Side-chain changes in a nanobody directed at a bacterial ArsR-type protein

A binder at this site must cover a largely helical surface where small and aliphatic side chains lie among acidic and basic ones. The chemical problem is to bury the nonpolar patches without stranding the neighbouring charges. The target is a bacterial HTH arsR-type domain-containing protein, and the binder is a 113-residue nanobody (VHH). All structures and binding effects here are model predictions, and experiments might show otherwise.

Target sequence: MQMAHNGTMSPEALILVAARFKVLAEPTRLQILQLLRNGEASVNELTEAVASTQPNVSKHLRVLQEADLVARRQDGNNVFYSIADKTVFKLCDVVCGSLKNKFEEQAAIFA

Starting nanobody: QVQLQESGGGLVQAGGSLRLSCAASGNNFNRFFEGWYRQAPGKEREFVAAIVIDDGTYYADSVKGRFTISRDNAKNTVYLQMNSLKPEDTAVYYCASGVIKYWGQGTQVTVSS

In silico complex, binder last:
């Protein structure tokens, strides 16, 4: 894949980057990623933490796995997921930081 | 491990049509990115078409309006419908899955004038 070309991204690179953002544009998937930040978890643990159904959580985990953001590991009858690409948190942290700064600016006006 | 098998290539006259298929093994079909590429003799492999996680489709300018990518998730298969074929479309066509991690063996398409 050609990621950079004369200071612009190739059409293929743009398609892949856009697809990555589409995967991240879902609150449930963002919550799953945050829950996995410091270690692996089972599907049951994730289902309880996101307060959703197991089929819905499993659906989101498949989307994350297909995008290479999480990895699946089977240990006997238990299935665990872990982060496969930690750089996703650099992106999320930048966005969260930007939003936090905007809220702090608005809150300072009313203090 | 993902294995991809292309089929549907062959010899066709200019202006004709072909439909290529790319079947993925088992239930390992990757919906994040599926793409078609081609390589003509003496040339670099080039992007042709892609379908991504939300069924969004993308095409190289040279094939836009003539080629249509689609997929059938029940069959774990991606298709490339090629219409109004030109001699310059002659190439070995390859499918790729994921972040271009897995390639098929290729299927030859030859368009005669």
């Amino acid at each position: 894949m050609q990621m950079a070309h004369n200071g612009t991204m190739s059409p293929e690179a743009l398609i892949l980057v856009a697809a990555r953002f589409k995967v991240l544009a879902e609150p449930t998937r963002l919550q799953i990623l945050q829950l996995l930040r410091n270690g692996e978890a089972s599907v049951n643990e994730l289902t309880e933490a996101v307060a959703s159904t197991q089929p819905n959580v499993s659906k989101h985990l498949r989307v994350l796995q297909e995008a290479d953001l999480v990895a699946r590991r089977q240990d006997g009858n238990n299935v665990f997921y872990s982060i496969a690409d930690k750089t996703v948190f650099k992106l999320c942290d930048v966005v969260c930081g930007s939003l936090k700064n905007k809220f702090e600016e608005q809150a300072a006006i009313f203090a | 491990q993902v294995q991809l098998q292309e089929s549907g290539g062959g010899l066709v006259q200019a202006g004709g049509s072909l439909r290529l298929s790319c079947a993925a093994s088992g239930n390992n079909f990757n919906r994040f990115f599926e793409g078609w590429y081609r390589q003509a003799p003496g040339k670099e492999r080039e992007f042709v078409a892609a379908i991504v996680i939300d069924d969004g489709t993308y095409y190289a300018d040279s094939v836009k309006g003539r080629f249509t990518i689609s997929r059938d998730n029940a069959k774990n298969t991606v298709y490339l419908q090629m219409n109004s074929l030109k001699p310059e479309d002659t190439a070995v066509y390859y499918c790729a899955s994921g972040v271009i991690k897995y390639w098929g063996q290729g299927t030859q398409v030859t368009v005669s004038s």

Numbering runs sequentially along each chain and follows no antibody scheme. Initially, the binder's CDR1 loop lies against target Ile15, Leu16, Ala19, Arg20, Val23, Glu66 and Ala67, and CDR2 meets Ile15, Ala19, Lys22 and Val63. Binder framework residues Tyr37 and Phe47 engage target Glu12 and Ile15, respectively. Every change is in the binder, and each round is built on and compared with the best design so far.

Round 1 combines p.Tyr58Lys in CDR2 with p.Ile100Leu in CDR3. Tyr58 rests on target Ile15 and hydrogen-bonds to Lys22, while Ile100 has no persistent partner. The result is a large predicted loss of affinity, and the starting design stays. The complex cannot be modelled reliably. Replacing a partner of Lys22 with another positive charge is a plausible cause, although the changes are not separated.

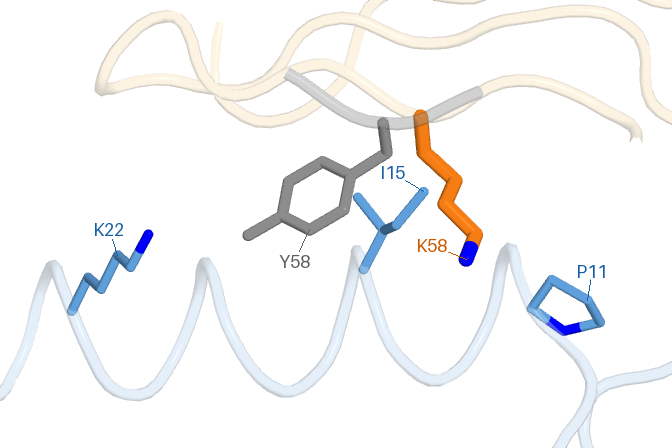
Binder p.Tyr58Lys beside target Pro11, Ile15 and Lys22, with the old side chain gray, the new one orange and target residues blue. Throughout, dashed lines are the polar contacts of just the one model drawn; only those that persist from model to model count as bonds in the text.

Round 2 introduces p.Phe29Asn and p.Phe33Tyr in CDR1, with p.Ile100Pro. Phe29 grazes target Glu66, Phe33 covers Ile15 and Leu16, and Ile100 has no lasting contact. Per the model, the combination enhances recognition, and all three changes are carried forward. Asn29 brushes target Arg62 and Glu66, Tyr33 preserves the aromatic contacts, and Pro100 just reaches Met1 and Leu16. Proline may stiffen CDR3, but no single change can be credited.

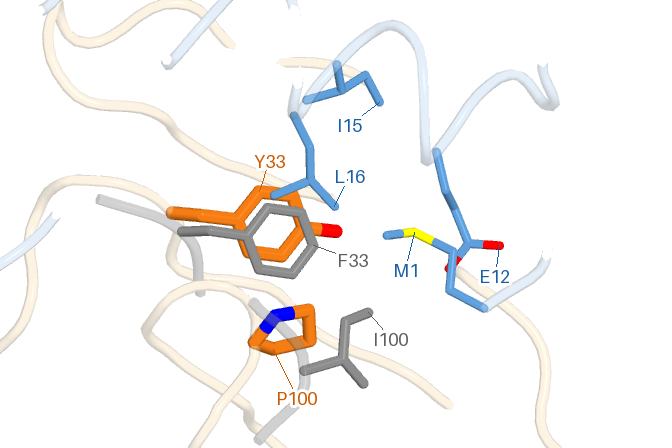
Binder p.Phe33Tyr and p.Ile100Pro with target Met1, Glu12, Ile15 and Leu16.

Round 3 makes p.Tyr58Phe, removing the hydroxyl from the ring that contacts target Ile15 and Lys22. After this change the binder is expected to lose affinity, and Tyr58 is retained. Phe58 still lies on Ile15 but cannot hydrogen-bond to Lys22, which suggests that this bond contributes beyond the ring's packing.

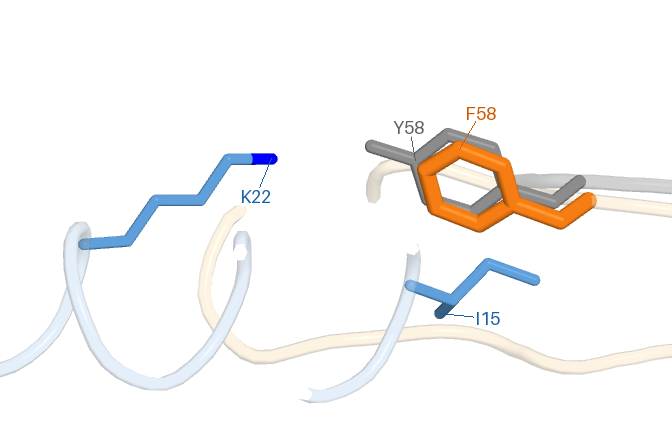
Binder p.Tyr58Phe with target Ile15 and Lys22.

Round 4 makes p.Gly56Ser at a CDR2 position with no consistent target contact. Carrying it, the nanobody is predicted to bind better and becomes the best design so far. Ser56 hydrogen-bonds to target Lys22, joining binder Asp54 and Tyr58. The lysine's ammonium group can donate several hydrogen bonds, so an additional small acceptor probably explains the gain.

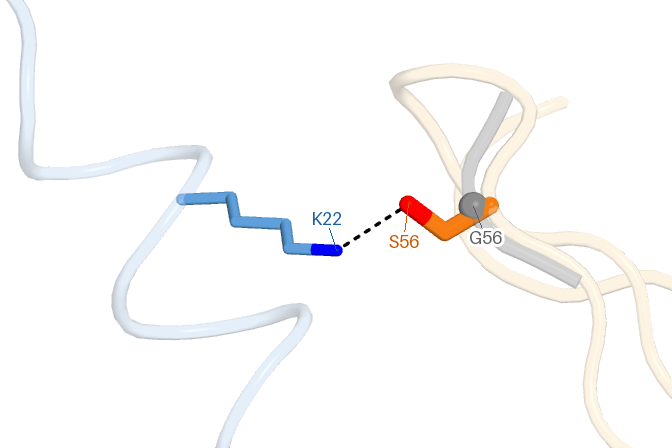
Binder p.Gly56Ser with target Lys22.

Round 5 makes p.Asn29Ser, where the asparagine skims target Arg62 and Glu66. Our model estimates that binding is essentially unchanged, and Asn29 stays. Serine makes the same faint contacts, consistent with a peripheral position that accepts either small polar residue.

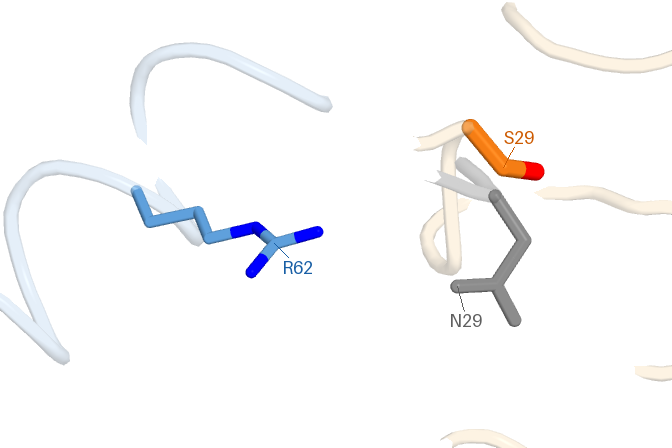
Binder p.Asn29Ser with target Arg62.

Round 6 makes p.Ile53His in CDR2, where isoleucine now sits against target Val63. Predicted affinity is about level, so the change is not adopted. His53 lies against target Lys22 and Val23 instead, apparently trading one contact surface for another of similar value.

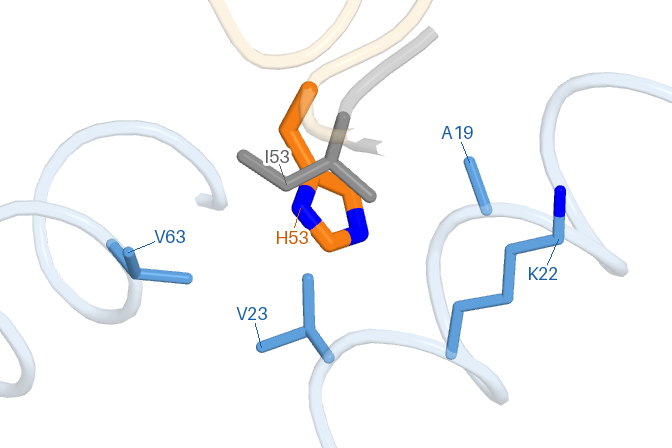
Binder p.Ile53His with target Ala19, Lys22, Val23 and Val63.

Round 7 pairs p.Arg31Lys in CDR1 with p.Asp54Ser in CDR2. Arg31 hydrogen-bonds through its backbone to target Glu66 and lies near the similarly charged Arg62, while Asp54 forms a salt bridge with Lys22. Per the model, the pair severely impairs recognition, and it is dropped. No dependable arrangement emerges. Lysine conserves the charge at position 31, so the missing carboxylate is the likelier cause.

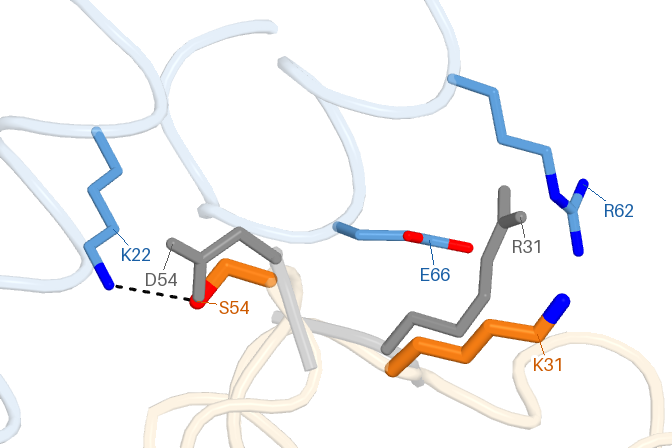
Binder p.Arg31Lys and p.Asp54Ser with target Lys22, Arg62 and Glu66.

Round 8 combines p.Asp54Ser with p.Tyr58Met, replacing the salt-bridge partner of target Lys22 and the ring that spans Ile15 and Lys22. After these changes the binder shows a large computed loss of affinity, and neither is kept. Ser54 still touches Lys22 and Met58 meets Pro11 and Ile15, but both polar bonds are gone. Binder Tyr33 and Phe47 also leave Ile15. Nonpolar contact seems a poor substitute for bonding to the lysine.

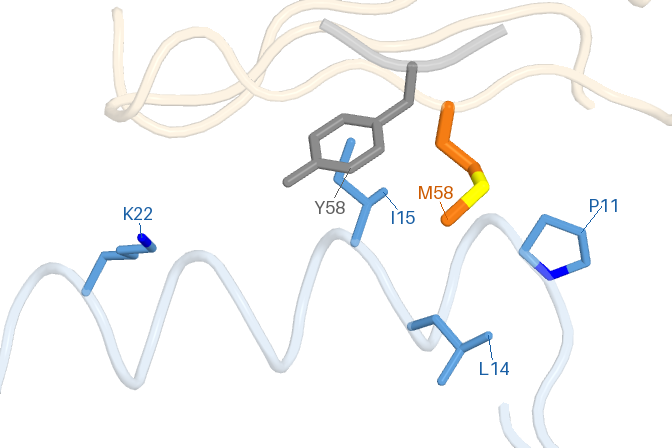
Binder p.Tyr58Met with target Pro11, Leu14, Ile15 and Lys22.

Round 9 makes p.Val52Phe in CDR2, where valine sits against target Ala19. Carrying it, the nanobody is predicted to bind far worse, so Val52 stays. The model cannot place the binder with confidence. Alanine lets a partner approach the helix closely, and that gap probably cannot hold a phenyl ring.

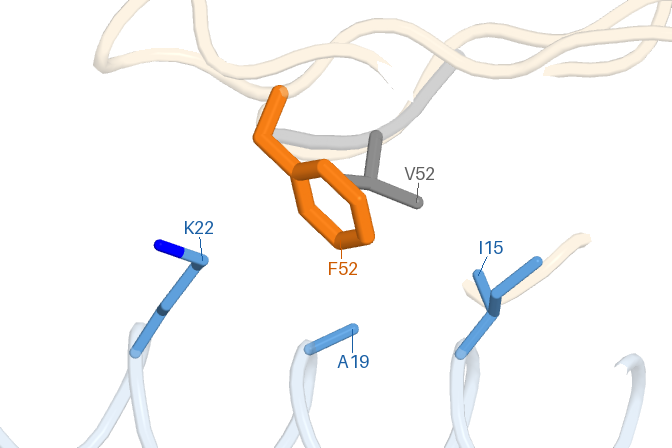
Binder p.Val52Phe with target Ile15, Ala19 and Lys22.

Round 10 introduces p.Asn30Val, p.Phe32Val and p.Asp54Tyr. In CDR1, Asn30 hydrogen-bonds to the backbone of target Glu66, and Phe32 lies among Ala19, Arg20, Val23, Glu66 and Ala67. Asp54 pairs with Lys22. Our model estimates that binding falls sharply, and the set is discarded. Val30 meets target Arg62 and Val63, Val32 reaches Val23, Val63 and Glu66, and Tyr54 hydrogen-bonds to Arg29. These contacts apparently cannot replace the aromatic packing, the salt bridge and the bonds from binder Asn30 and Arg31 to Glu66.

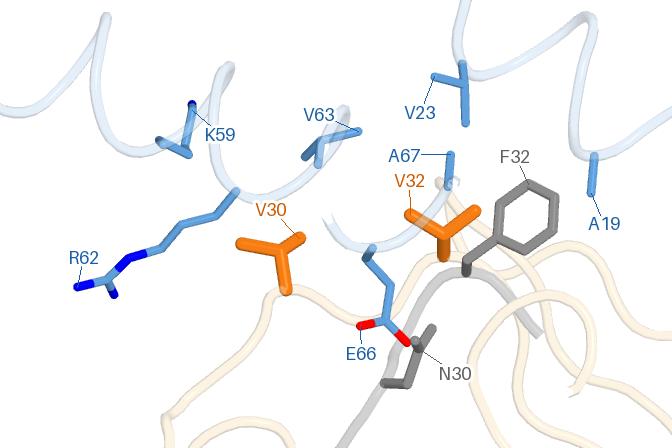
Binder p.Phe32Val and p.Asn30Val with target Ala19, Val23, Lys59, Arg62, Val63, Glu66 and Ala67.

Round 11 combines p.Asn29Asp, p.Val52Ile and p.Tyr58Phe. Asn29 brushes target Arg62 and Glu66, Val52 covers Ala19, and Tyr58 contacts Ile15 and Lys22. Predicted affinity declines, and the best design so far stands. Asp29 only grazes Arg62, Ile52 touches both Ala19 and Lys22, and Phe58 again lacks the hydrogen bond. Given round 3, that loss could suffice, leaving the effect of the other changes unresolved.

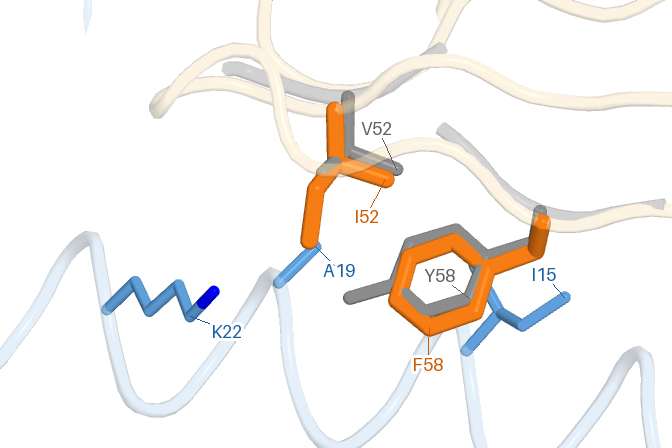
Binder p.Val52Ile and p.Tyr58Phe with target Ile15, Ala19 and Lys22.

Round 12 makes p.Asn28Gln in CDR1, with p.Ala50Ile and p.Val52Asp in CDR2. Asn28 and Ala50 lightly touch target Arg62 and Ile15, respectively, and Val52 rests on Ala19. Per the model, recognition is greatly impaired, and the changes are set aside. The binding geometry is uncertain. Burying a carboxylate against alanine could be costly, as could crowding at position 50.

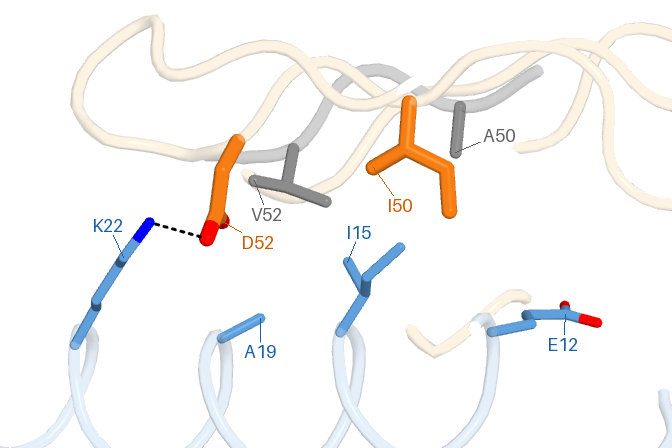
Binder p.Val52Asp and p.Ala50Ile with target Glu12, Ile15, Ala19 and Lys22.

Round 13 alters CDR1 with p.Asn28Ser, p.Phe32Val and p.Tyr33Glu. Asn28 skims target Arg62, Phe32 spans the patch around Ala19 and Val23, and Tyr33 covers Ile15 and Leu16. After these changes, expected affinity is much lower, and none is retained. No trustworthy complex is obtained. Removing both rings and offering a charge to aliphatic side chains would plausibly undo the nonpolar centre of the interface.

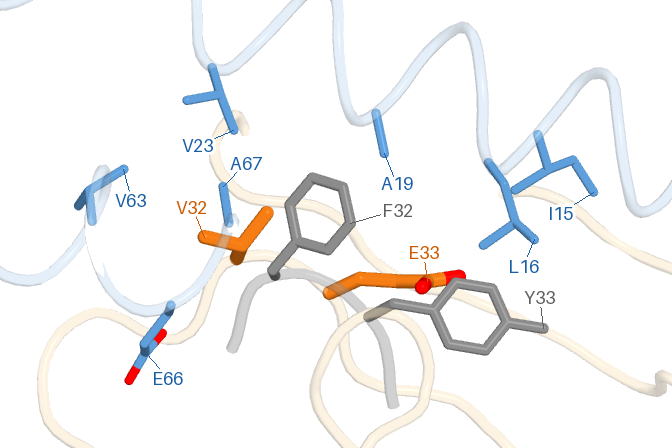
Binder p.Phe32Val and p.Tyr33Glu with target Ile15, Leu16, Ala19, Val23, Val63, Glu66 and Ala67.

Round 14 restores two starting residues, through p.Asn29Phe and p.Tyr33Phe, and adds p.Val99Leu in CDR3. Asn29 borders target Arg62 and Glu66, Tyr33 lies on Ile15 and Leu16, and Val99 grazes Met1, Leu16 and Asp68. Carrying these, the nanobody is predicted to bind far worse, and the variant is dropped. The new residues keep the same partners, so their own contacts do not explain the result. Losses elsewhere may contribute: binder Arg31 no longer bonds to target Glu66, and binder Lys101 loses a salt bridge to Asp68.

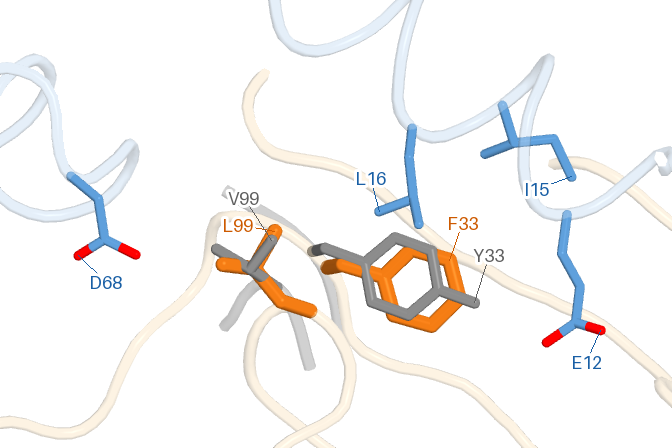
Binder p.Tyr33Phe and p.Val99Leu with target Glu12, Ile15, Leu16 and Asp68.

Round 15 combines p.Asn30Asp, p.Arg31Tyr and p.Val52Met. Asn30 and Arg31 both hydrogen-bond to target Glu66, and Val52 contacts Ala19. Our model estimates greatly diminished binding, and nothing is carried forward. The binder's placement is unresolved. Aspartate lacks the amide donor and brings negative charge toward Glu66, while methionine may be too long for position 52.

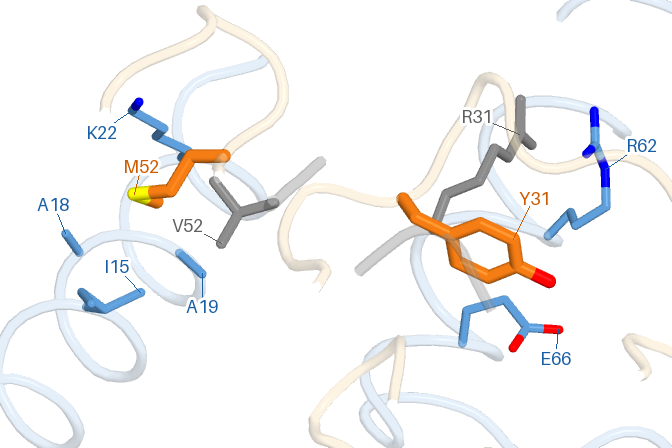
Binder p.Val52Met and p.Arg31Tyr with target Ile15, Ala18, Ala19, Lys22, Arg62 and Glu66.

Round 16 makes p.Val99Arg, where valine lies at the fringe of target Met1, Leu16 and Asp68. The prediction is near parity in affinity, and Val99 stays. Arg99 forms a salt bridge with Asp68 while binder Lys101 loses its own, so one ion pair seems simply to replace another.

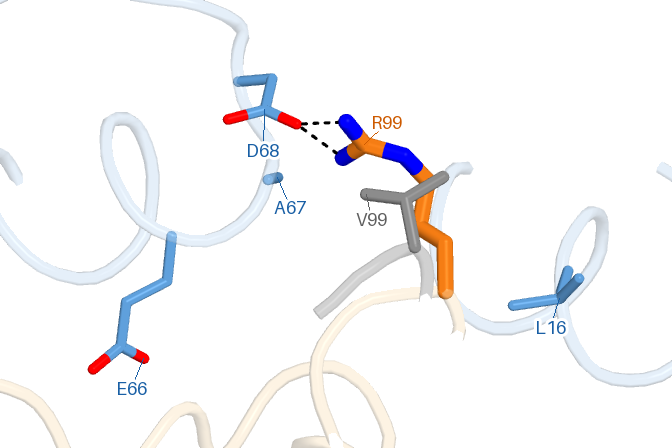
Binder p.Val99Arg with target Leu16, Glu66, Ala67 and Asp68.

Round 17 introduces p.Phe32Tyr, p.Tyr33Gly and p.Val99Phe. Phe32 lies between target Ala19, Val23 and Ala67, Tyr33 covers Ile15 and Leu16, and Val99 brushes Leu16 and Asp68. Per the model, recognition suffers badly, and the set is discarded. No bound arrangement is well supported. Glycine would leave Ile15 and Leu16 less covered, though added bulk at position 32 or 99 may also matter.

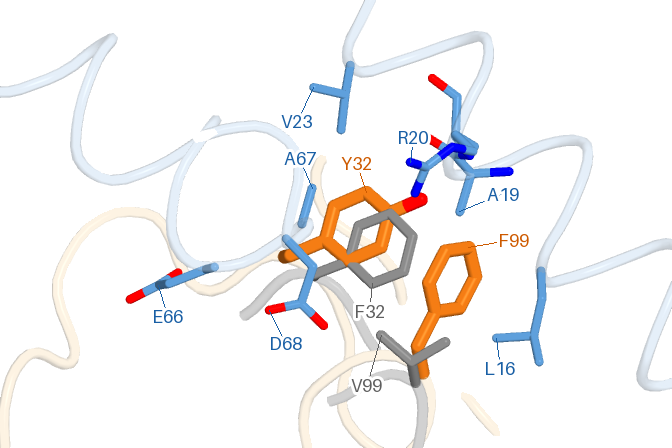
Binder p.Phe32Tyr and p.Val99Phe with target Leu16, Ala19, Arg20, Val23, Glu66, Ala67 and Asp68.

Round 18 makes p.Asn28Asp, p.Arg31Asp and p.Tyr33Ile. Asn28 and Arg31 lie near target Arg62, the Arg31 backbone bonds to Glu66, and Tyr33 rests on Ile15 and Leu16. After these changes, computed affinity drops steeply, and none is kept. The complex is too uncertain to inspect. Any attraction to Arg62 may be outweighed by repulsion from Glu66 or by loss of the ring.

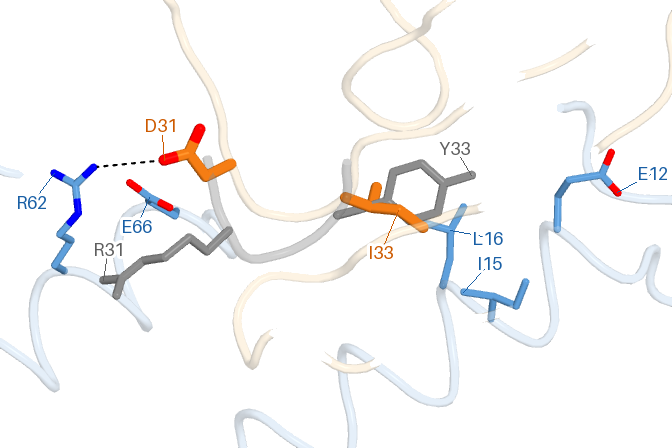
Binder p.Arg31Asp and p.Tyr33Ile with target Glu12, Ile15, Leu16, Arg62 and Glu66.

Round 19 pairs p.Glu34Asn in CDR1 with p.Val99Thr. Glu34 has no regular target partner, and Val99 grazes target Met1, Leu16 and Asp68. Carrying both, the nanobody is predicted to bind better, and both are adopted. Asn34 remains out of contact, Thr99 skims Leu16, Ala67 and Asp68, and binder Pro100 settles onto Leu16. That closer packing may help, but the two changes cannot be credited separately.

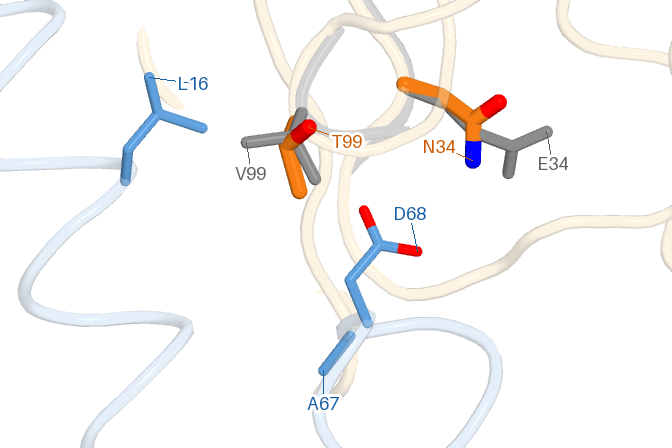
Binder p.Val99Thr and p.Glu34Asn with target Leu16, Ala67 and Asp68.

The round 19 design is the best overall, carrying p.Phe29Asn, p.Phe33Tyr, p.Glu34Asn, p.Gly56Ser, p.Val99Thr and p.Ile100Pro. It is predicted to bind far better than the start, with moderate confidence in the modelled interface.

Final nanobody: QVQLQESGGGLVQAGGSLRLSCAASGNNNNRFYNGWYRQAPGKEREFVAAIVIDDSTYYADSVKGRFTISRDNAKNTVYLQMNSLKPEDTAVYYCASGTPKYWGQGTQVTVSS

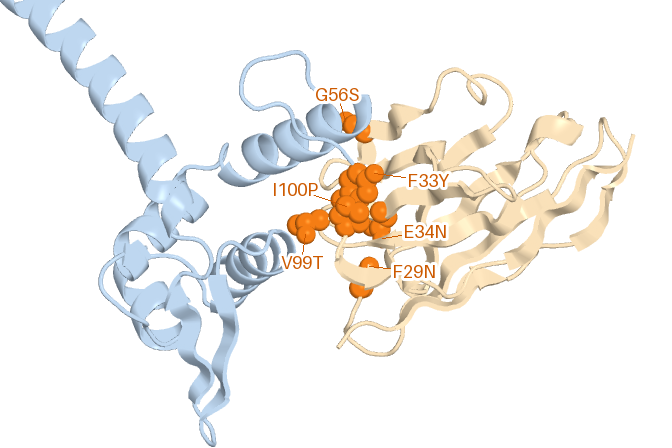
The final complex, with the target pale blue, the binder pale orange and side chains that differ from the start as orange spheres.

The predictions favor a nonpolar centre bordered by specific polar bonds. The clearest preference is for oxygen acceptors around target Lys22, supplied by binder Asp54, Ser56 and Tyr58. Single changes support the two hydroxyls, whereas Asp54 is replaced only in combinations. Target Ala19 appears to need a compact nonpolar partner such as binder Val52.

Evidence from combined changes also favors binder Phe32 across the Ala19, Val23 and Ala67 patch, an aromatic Tyr33 over Ile15 and Leu16, and hydrogen bonds from Asn30 and the Arg31 backbone to Glu66. Binder Pro100 adds packing at target Leu16. Framework Tyr37 and Phe47 engage Glu12 and Ile15 but are never varied. Binder positions 29, 53 and 99 tolerate some substitution.

The predictions argue against a bulky ring at binder position 52, removal of the rings at 32 and 33, charges facing the nonpolar centre, and any change that deprives target Lys22 of a polar partner.